# Side-chain replacements in a nanobody designed against flagellin

The target was flagellin from Alphaproteobacteria, possibly a single domain of it: MTALLSRNPAAAYRRVEVDARIEAARGGELTRICLEEVVTALGQALLAIERNPGVAPREALARAHGIALWLGRSVDPANPLHEALVQFYGGLASLIRRNMVRAVPEEIAQVRCDFADLLEAAEAS

The starting nanobody was: QVQLVETGGGLVQPGGSLRLSCTASGFISIIDKMHWVRQAPGKGLEWLSSILLLNGVTSYADSVKGRFTISRDNAKNTLYLQMNSLQPDDTAVYFCARARKLYDGSDKIYWGQGTQVTVSS

Computed backbone of the complex, before any changes:
């Protein structure tokens, strides 16, 4: 109840709503949310390059990098594809970090595509 | 530098069966699709079947649906094609392929060397 009585009630309400969505998410749902967020962040990175060529979009890439690292750490050890998924996420995280130093739009676009492919496959039944 | 090697081809009588294997060297990304494709003498490439490593979803060309079954063994890094009720017009070189979707909408395809299947009396 303390959060609902804060001096910023709208912000406190939104935090409770976001926390409820996270708690309601089950394994695959949380992964889907994270995959959607990393795809979005990489899209934002590409838009930032378009608006300011030659400048690495570090804020968007840092967000994407953090999500990619979390995805790699979150792979269920009992998953028969555990090693492959850890390598997949780790490889993409490394590419994102390299692009924080020197952005290559084509590489960022390919990383985004690879995450989107995983998201699409995870949504198919 | 993934290499694909097909085995299991040979001569078989009409109505017979063969199982082809495709062994990959190195790691294959879970988002890649694996394919079986064939080329009959003097003809173009014909796609037969696909499987996505991540979720195991398969698809088949109408010409082989019900007779051919694609499967995989992740522990052995091997793709299979079980071919039943073979007919003389199934005679072809059979290729294993790995495809990765690129951001421009095209695919990057890595081909095996192929294995010959001959269906004859």
């Amino acid at each position: 109840m303390t959060a609902l009585l804060s001096r910023n009630p709208a912000a406190a309400y939104r935090r409770v709503e976001v926390d409820a969505r996270i708690e309601a998410a089950r394994g695959g749902e949380l992964t889907r949310i994270c995959l959607e967020e990393v795809v979005t962040a990489l899209g934002q990175a590409l838009l930032a390059i378009e608006r300011n060529p030659g400048v690495a979009p570090r804020e968007a890439l840092a967000r994407a990098h953090g999500i990619a690292l979390w995805l790699g750490r979150s792979v269920d050890p009992a998953n028969p594809l555990h090693e492959a998924l850890v390598q997949f996420y780790g490889g993409l995280a490394s590419l994102i970090r390299r692009n924080m130093v020197r952005a290559v739009p084509e590489e960022i676009a390919q990383v985004r595509c690879d995450f989107a492919d995983l998201l699409e496959a995870a949504e198919a039944s | 530098q993934v290499q694909l090697v097909e085995t299991g081809g040979g001569l078989v009588q009409p109505g017979g069966s063969l199982r082809l294997s495709c062994t990959a060297s190195g790691f294959i990304s879970i988002i890649d699709k694996m394919h079986w494709v064939r080329q009959a003498p003097g003809k173009g490439l014909e796609w037969l079947s696909s499987i996505l490593l991540l979720n195991g979803v398969t698809s088949y060309a109408d010409s082989v649906k019900g007779r051919f079954t694609i499967s995989r063994d992740n522990a052995k890094n091997t793709l299979y094609l079980q071919m039943n009720s073979l007919q003389p017009d199934d005679t072809a070189v059979y290729f294993c392929a790995r495809a990765r979707k690129l951001y421009d909408g095209s695919d990057k395809i890595y081909w095996g060397q192929g294995t010959q299947v001959t269906v004859s009396s």

All structures and outcomes were computed rather than measured, with each effect judged by comparing predicted interfaces.

## CDR1 and its neighbours

The first trial combined Ile30Val in CDR1 with Leu54Met in CDR2. Ile30 had rested on the target's Ala84, Leu85 and Phe88, and Leu54 on its Leu118 and Ala121. The result was a predicted gain, and this variant became the template, the design on which further replacements were made. Val30 kept the same partners, while Met54 also reached target Leu85. The longer, flexible methionine may have covered this hydrophobic patch better, though either replacement could have been responsible.

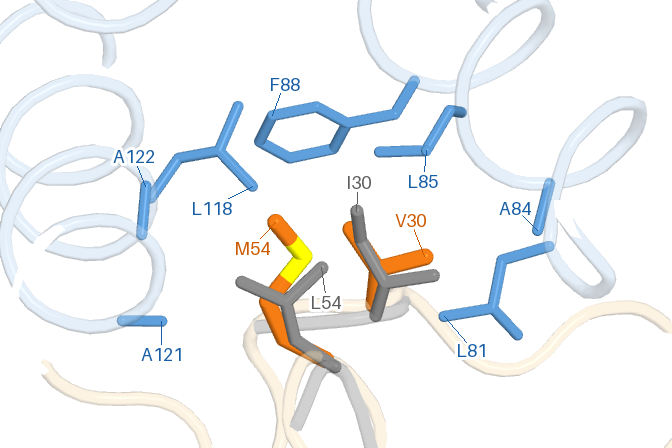
Ile30Val and Leu54Met near target Leu85, Phe88 and Leu118, with old side chains in gray, new ones in orange and target residues in blue. Throughout, dashed lines are the polar contacts of just the one model drawn; some don't hold up in repeat predictions, and the text doesn't count them.

Ile31Phe, Lys101His and Leu102Ser came next. Ile31 had sat against the target's Phe88, Asp114, Asp117 and Leu118. In CDR3, Lys101 had formed salt bridges to target Asp117 and Glu120, while Leu102 only grazed the surface. Predicted affinity was far lower, and the nanobody could not be placed reliably. A mostly neutral histidine would be unlikely to sustain those salt bridges, and the phenylalanine may have crowded its site.

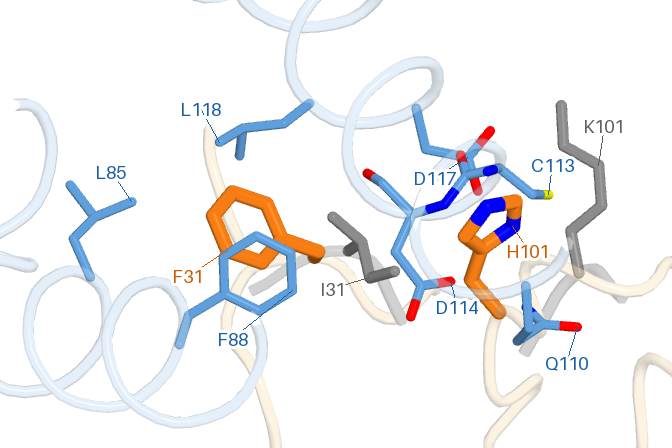
Ile31Phe and Lys101His laid onto the template's pose, near target Phe88, Gln110 and Asp117.

Phe27Ile and Ile31Asn changed a ring lying on target Ala84 and Gln87, along with the isoleucine beside target Phe88 and Leu118. The modelled interaction became much weaker. No dependable pose emerged, but burying a polar amide against those hydrophobic residues was a plausible cost.

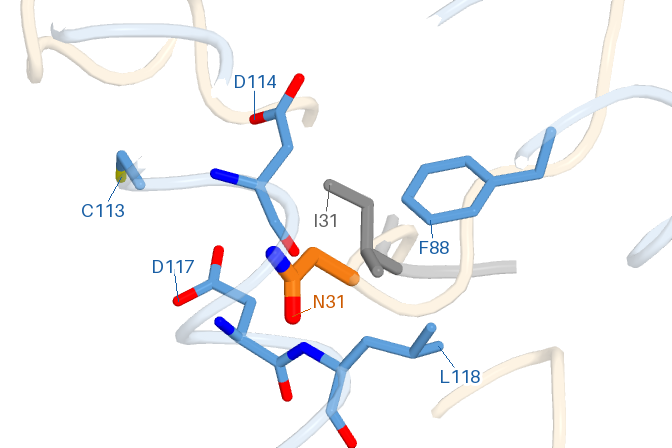
Ile31Asn superimposed on the template's pose, beside target Phe88, Asp114 and Leu118.

Val30Tyr alone altered the contact with target Ala84, Leu85 and Phe88. It brought a large predicted loss and left the binding geometry uncertain. Since both isoleucine and valine had fitted here, tyrosine was probably too bulky.

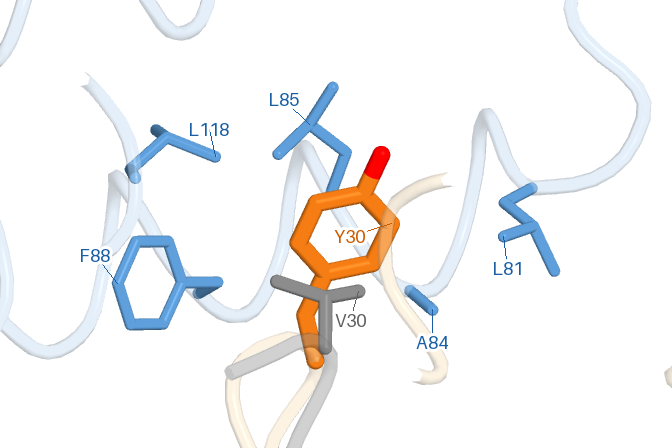
Val30Tyr beside target Ala84, Leu85 and Phe88.

Phe27Pro and Ile31Leu revisited the ring on target Ala84 and Gln87 and the isoleucine against target Phe88 and Leu118. Together they were predicted to weaken binding greatly, and no trustworthy complex resulted. Proline may have distorted CDR1, or leucine's different branching may have fitted poorly.

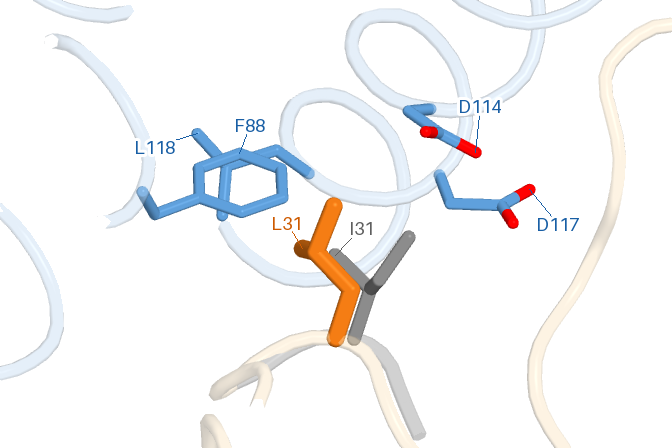
Ile31Leu laid onto the template's pose, among target Phe88, Asp114, Asp117 and Leu118.

## Along the target helix from Gln110 to Ala121

Lys33Arg and Leu52Ile involved two peripheral residues: Lys33 had no consistent partner, and Leu52 only brushed target Ala121. Predicted affinity was higher, and both replacements entered the template. Arg33 lightly touched target Asp117, against which the binder's Lys101 now also packed, while Ile52 stayed marginal. Arginine's reach toward the acidic surface may have helped, but these small shifts did not clearly explain the gain.

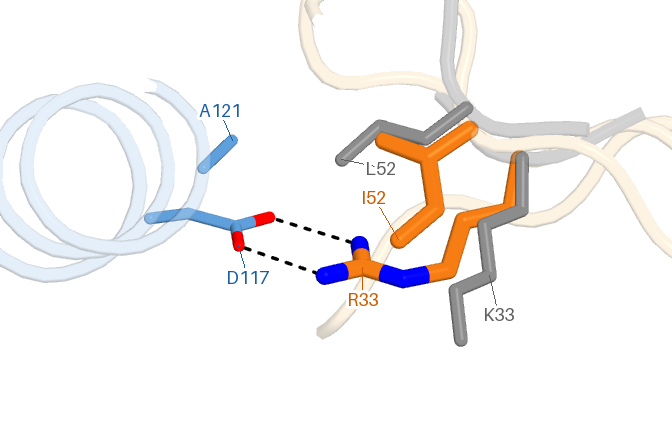
Leu52Ile and Lys33Arg near target Asp117 and Ala121.

Met54Val shortened a CDR2 side chain that had been lying on target Leu118 and Ala121. The modelled interaction got stronger, so the valine was kept. It retained the contact with Leu118, and the binder's framework residue Asn74 came to rest on target Leu81. A compact side chain may have let the nanobody settle differently, which cast doubt on methionine's length as the source of the first trial's gain.

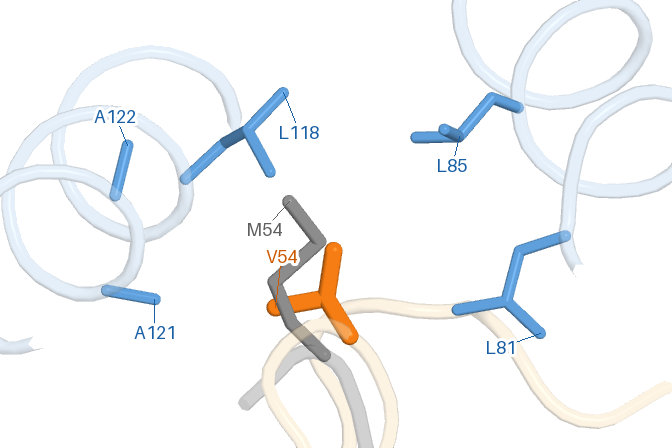
Met54Val among target Leu81, Leu85, Leu118 and Ala121.

Lys101Tyr exchanged the lysine that paired with target Asp117 and Glu120, leaned on target Cys113 and hydrogen-bonded through its backbone to target Gln110. A large predicted loss followed, with no reliable placement of the nanobody. This single replacement suggested that the acidic pair favored a flexible, positively charged partner over a neutral ring, consistent with the earlier trial containing histidine.

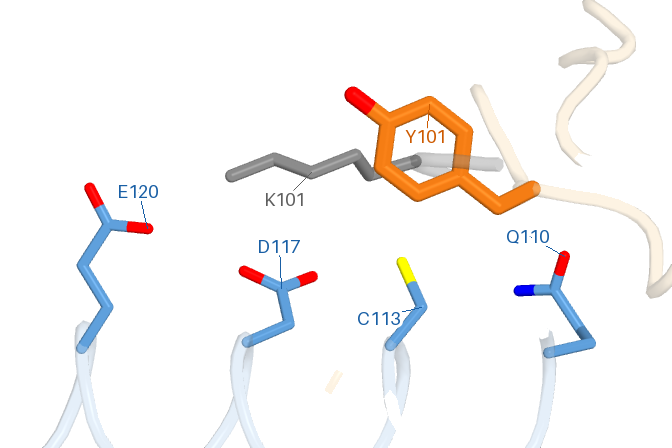
Lys101Tyr superimposed on the template's pose, near target Gln110, Cys113, Asp117 and Glu120.

Arg100Val and Leu102Tyr flanked that lysine. In this template Arg100 made only light contact with target Asp114, and Leu102 skimmed target Gln110 and Cys113. Binding was predicted to be far weaker, and the pose was unresolved. Such light contacts explained little, although Arg100 had formed a salt bridge to Asp114 in the starting design, so its charge may have mattered.

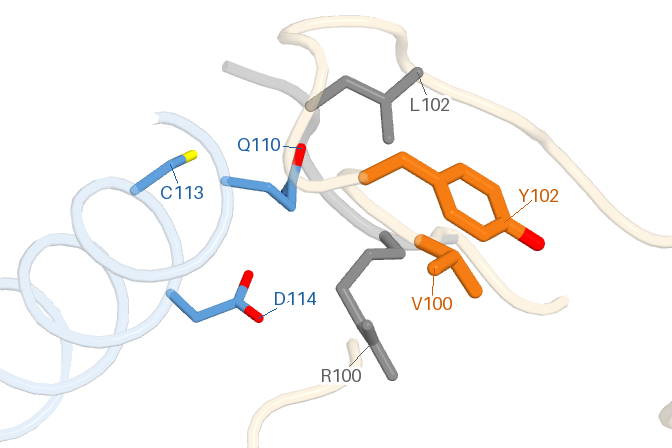
Leu102Tyr and Arg100Val laid onto the template's pose, near target Gln110, Cys113 and Asp114.

Ile52Phe, Leu53Val and Gly56Ser all fell in CDR2. Ile52 had just reached target Ala121, Leu53 had grazed target Leu81, and Gly56 had lacked a steady partner. The combination was predicted to strengthen binding and became the template. Phe52 lay against target Asp117 and Ala121, and the binder's Arg33 gained a salt bridge to target Glu120, while Val54 eased away from target Leu118. The ring probably filled space that isoleucine had left open, though its contribution was not isolated.

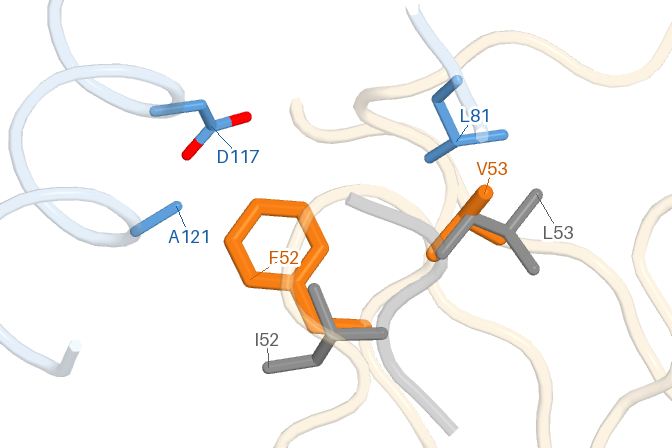
Ile52Phe and Leu53Val near target Leu81, Asp117 and Ala121.

## Around the target's Phe88, Asp117 and Leu118

Ile31Asn, Arg33Asn and Phe52Trp were tried together. All three original residues had contacted target Asp117, with Ile31 also meeting the target's Phe88 and Leu118, Arg33 its Glu120, and Phe52 its Ala121. Predicted affinity fell sharply, and no convincing arrangement was found. Lost hydrophobic contact, lost charge and an oversized ring were all possible causes.

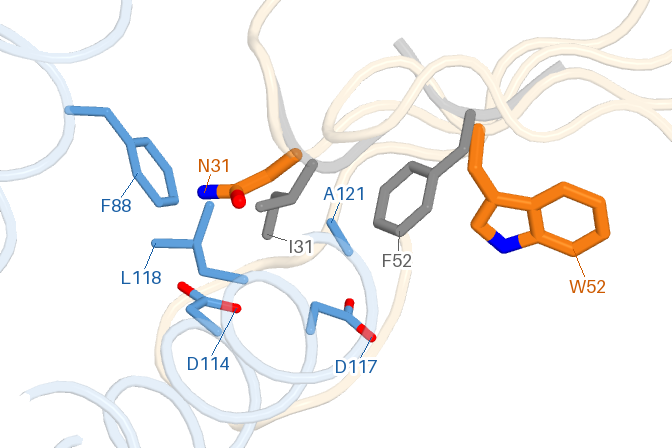
Ile31Asn and Phe52Trp superimposed on the template's pose, near target Phe88, Asp117 and Ala121.

Ile31Phe was then made alone, at the site formed by target Phe88, Asp114, Asp117 and Leu118. The modelled interaction got much weaker. Phe31 nevertheless touched the same residues, and the binder's Val54 regained target Leu118, so the contacts did not account for the loss. The ring may have been accommodated only with strain.

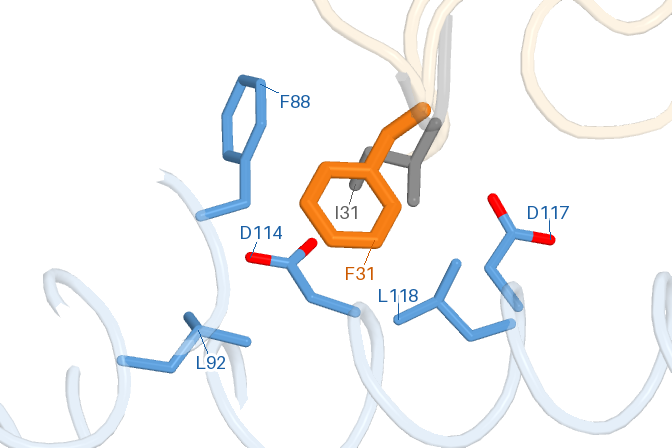
Ile31Phe among target Phe88, Leu92, Asp114, Asp117 and Leu118.

Ile31Leu, at the same site, was paired with Tyr103Met in CDR3. Tyr103 had lain across target Glu106, Ala109 and Gln110, with a backbone hydrogen bond to the last. The pair produced a large predicted loss. Both new residues kept their predecessors' partners, and only the contact between the binder's Phe52 and target Asp117 disappeared. Leucine's shape or the missing aromatic surface may have made the fit less snug.

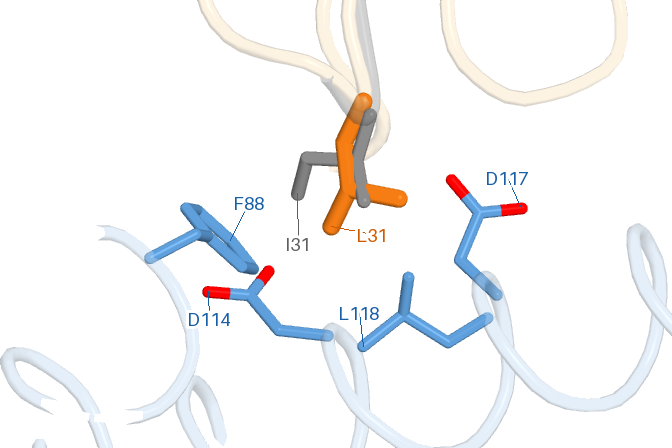
Ile31Leu beside target Phe88, Asp114, Asp117 and Leu118.

Val54Phe and Asn55Val changed adjacent CDR2 residues. Val54 had sat loosely by target Leu81, Leu85, Leu118 and Ala121, while Asn55 had rested on that alanine and hydrogen-bonded to its backbone. Predicted affinity was much lower, with no credible pose. A valine side chain could not supply that hydrogen bond, and a rigid ring may have been awkward where leucine, methionine and valine had all fitted.

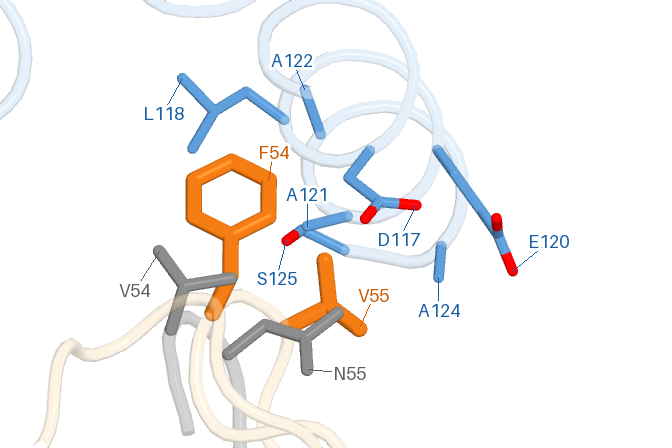
Val54Phe and Asn55Val laid onto the template's pose, near target Leu118, Ala121 and Ala124.

Ile31Val was combined with Lys108Asp in CDR3. Ile31 had still occupied its site against target Phe88, Asp114, Asp117 and Leu118, whereas Lys108 had no persistent contact. This gave a predicted gain, and both replacements were kept. Val31 preserved the same partners, and Asp108 remained off the interface. Valine may have fitted more easily while keeping isoleucine's branching close to the backbone, but an indirect effect of the charge reversal could not be excluded.

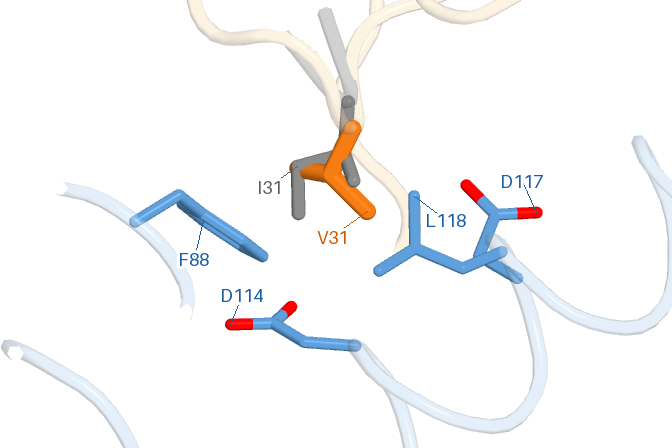
Ile31Val among target Phe88, Asp114, Asp117 and Leu118.

## The interface as a whole

That variant was the best overall, with far higher predicted affinity than the starting nanobody. It carried Ile30Val, Ile31Val, Lys33Arg, Leu52Phe, Leu53Val, Leu54Val, Gly56Ser and Lys108Asp.

Its sequence was: QVQLVETGGGLVQPGGSLRLSCTASGFISVVDRMHWVRQAPGKGLEWLSSIFVVNSVTSYADSVKGRFTISRDNAKNTLYLQMNSLQPDDTAVYFCARARKLYDGSDDIYWGQGTQVTVSS

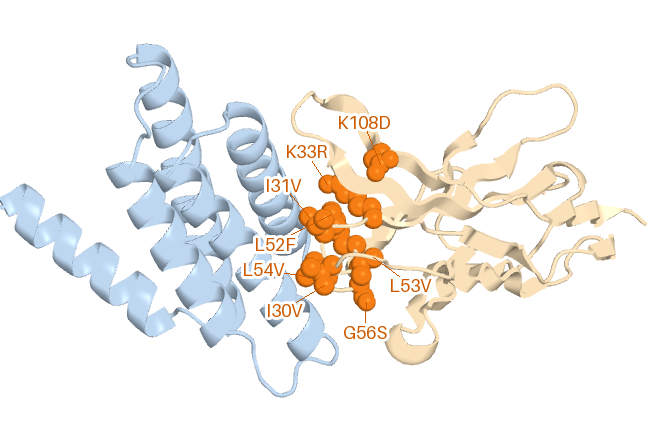
The final complex, with the target in pale blue, the binder in pale orange and side chains that differ from the start as orange spheres.

The predictions favored compact hydrophobic side chains at binder positions 30, 31 and 54, facing the target's Leu85, Phe88 and Leu118. They also favored positive charges at binder positions 33, 100 and 101, opposite the acidic stripe of target Asp114, Asp117 and Glu120. Around target Ala121, the best design used the ring of Phe52 and a hydrogen bond from Asn55, while its Tyr103 covered target Glu106, Ala109 and Gln110.

The clearest things to avoid were aromatic rings at binder positions 30, 31 and 101, each of which caused a large predicted loss on its own. Leucine or asparagine at position 31, tryptophan at 52, phenylalanine at 54, and replacing Phe27, Arg33, Asn55, Arg100, Leu102 or Tyr103 were disfavored only in combinations, so their individual costs remained uncertain.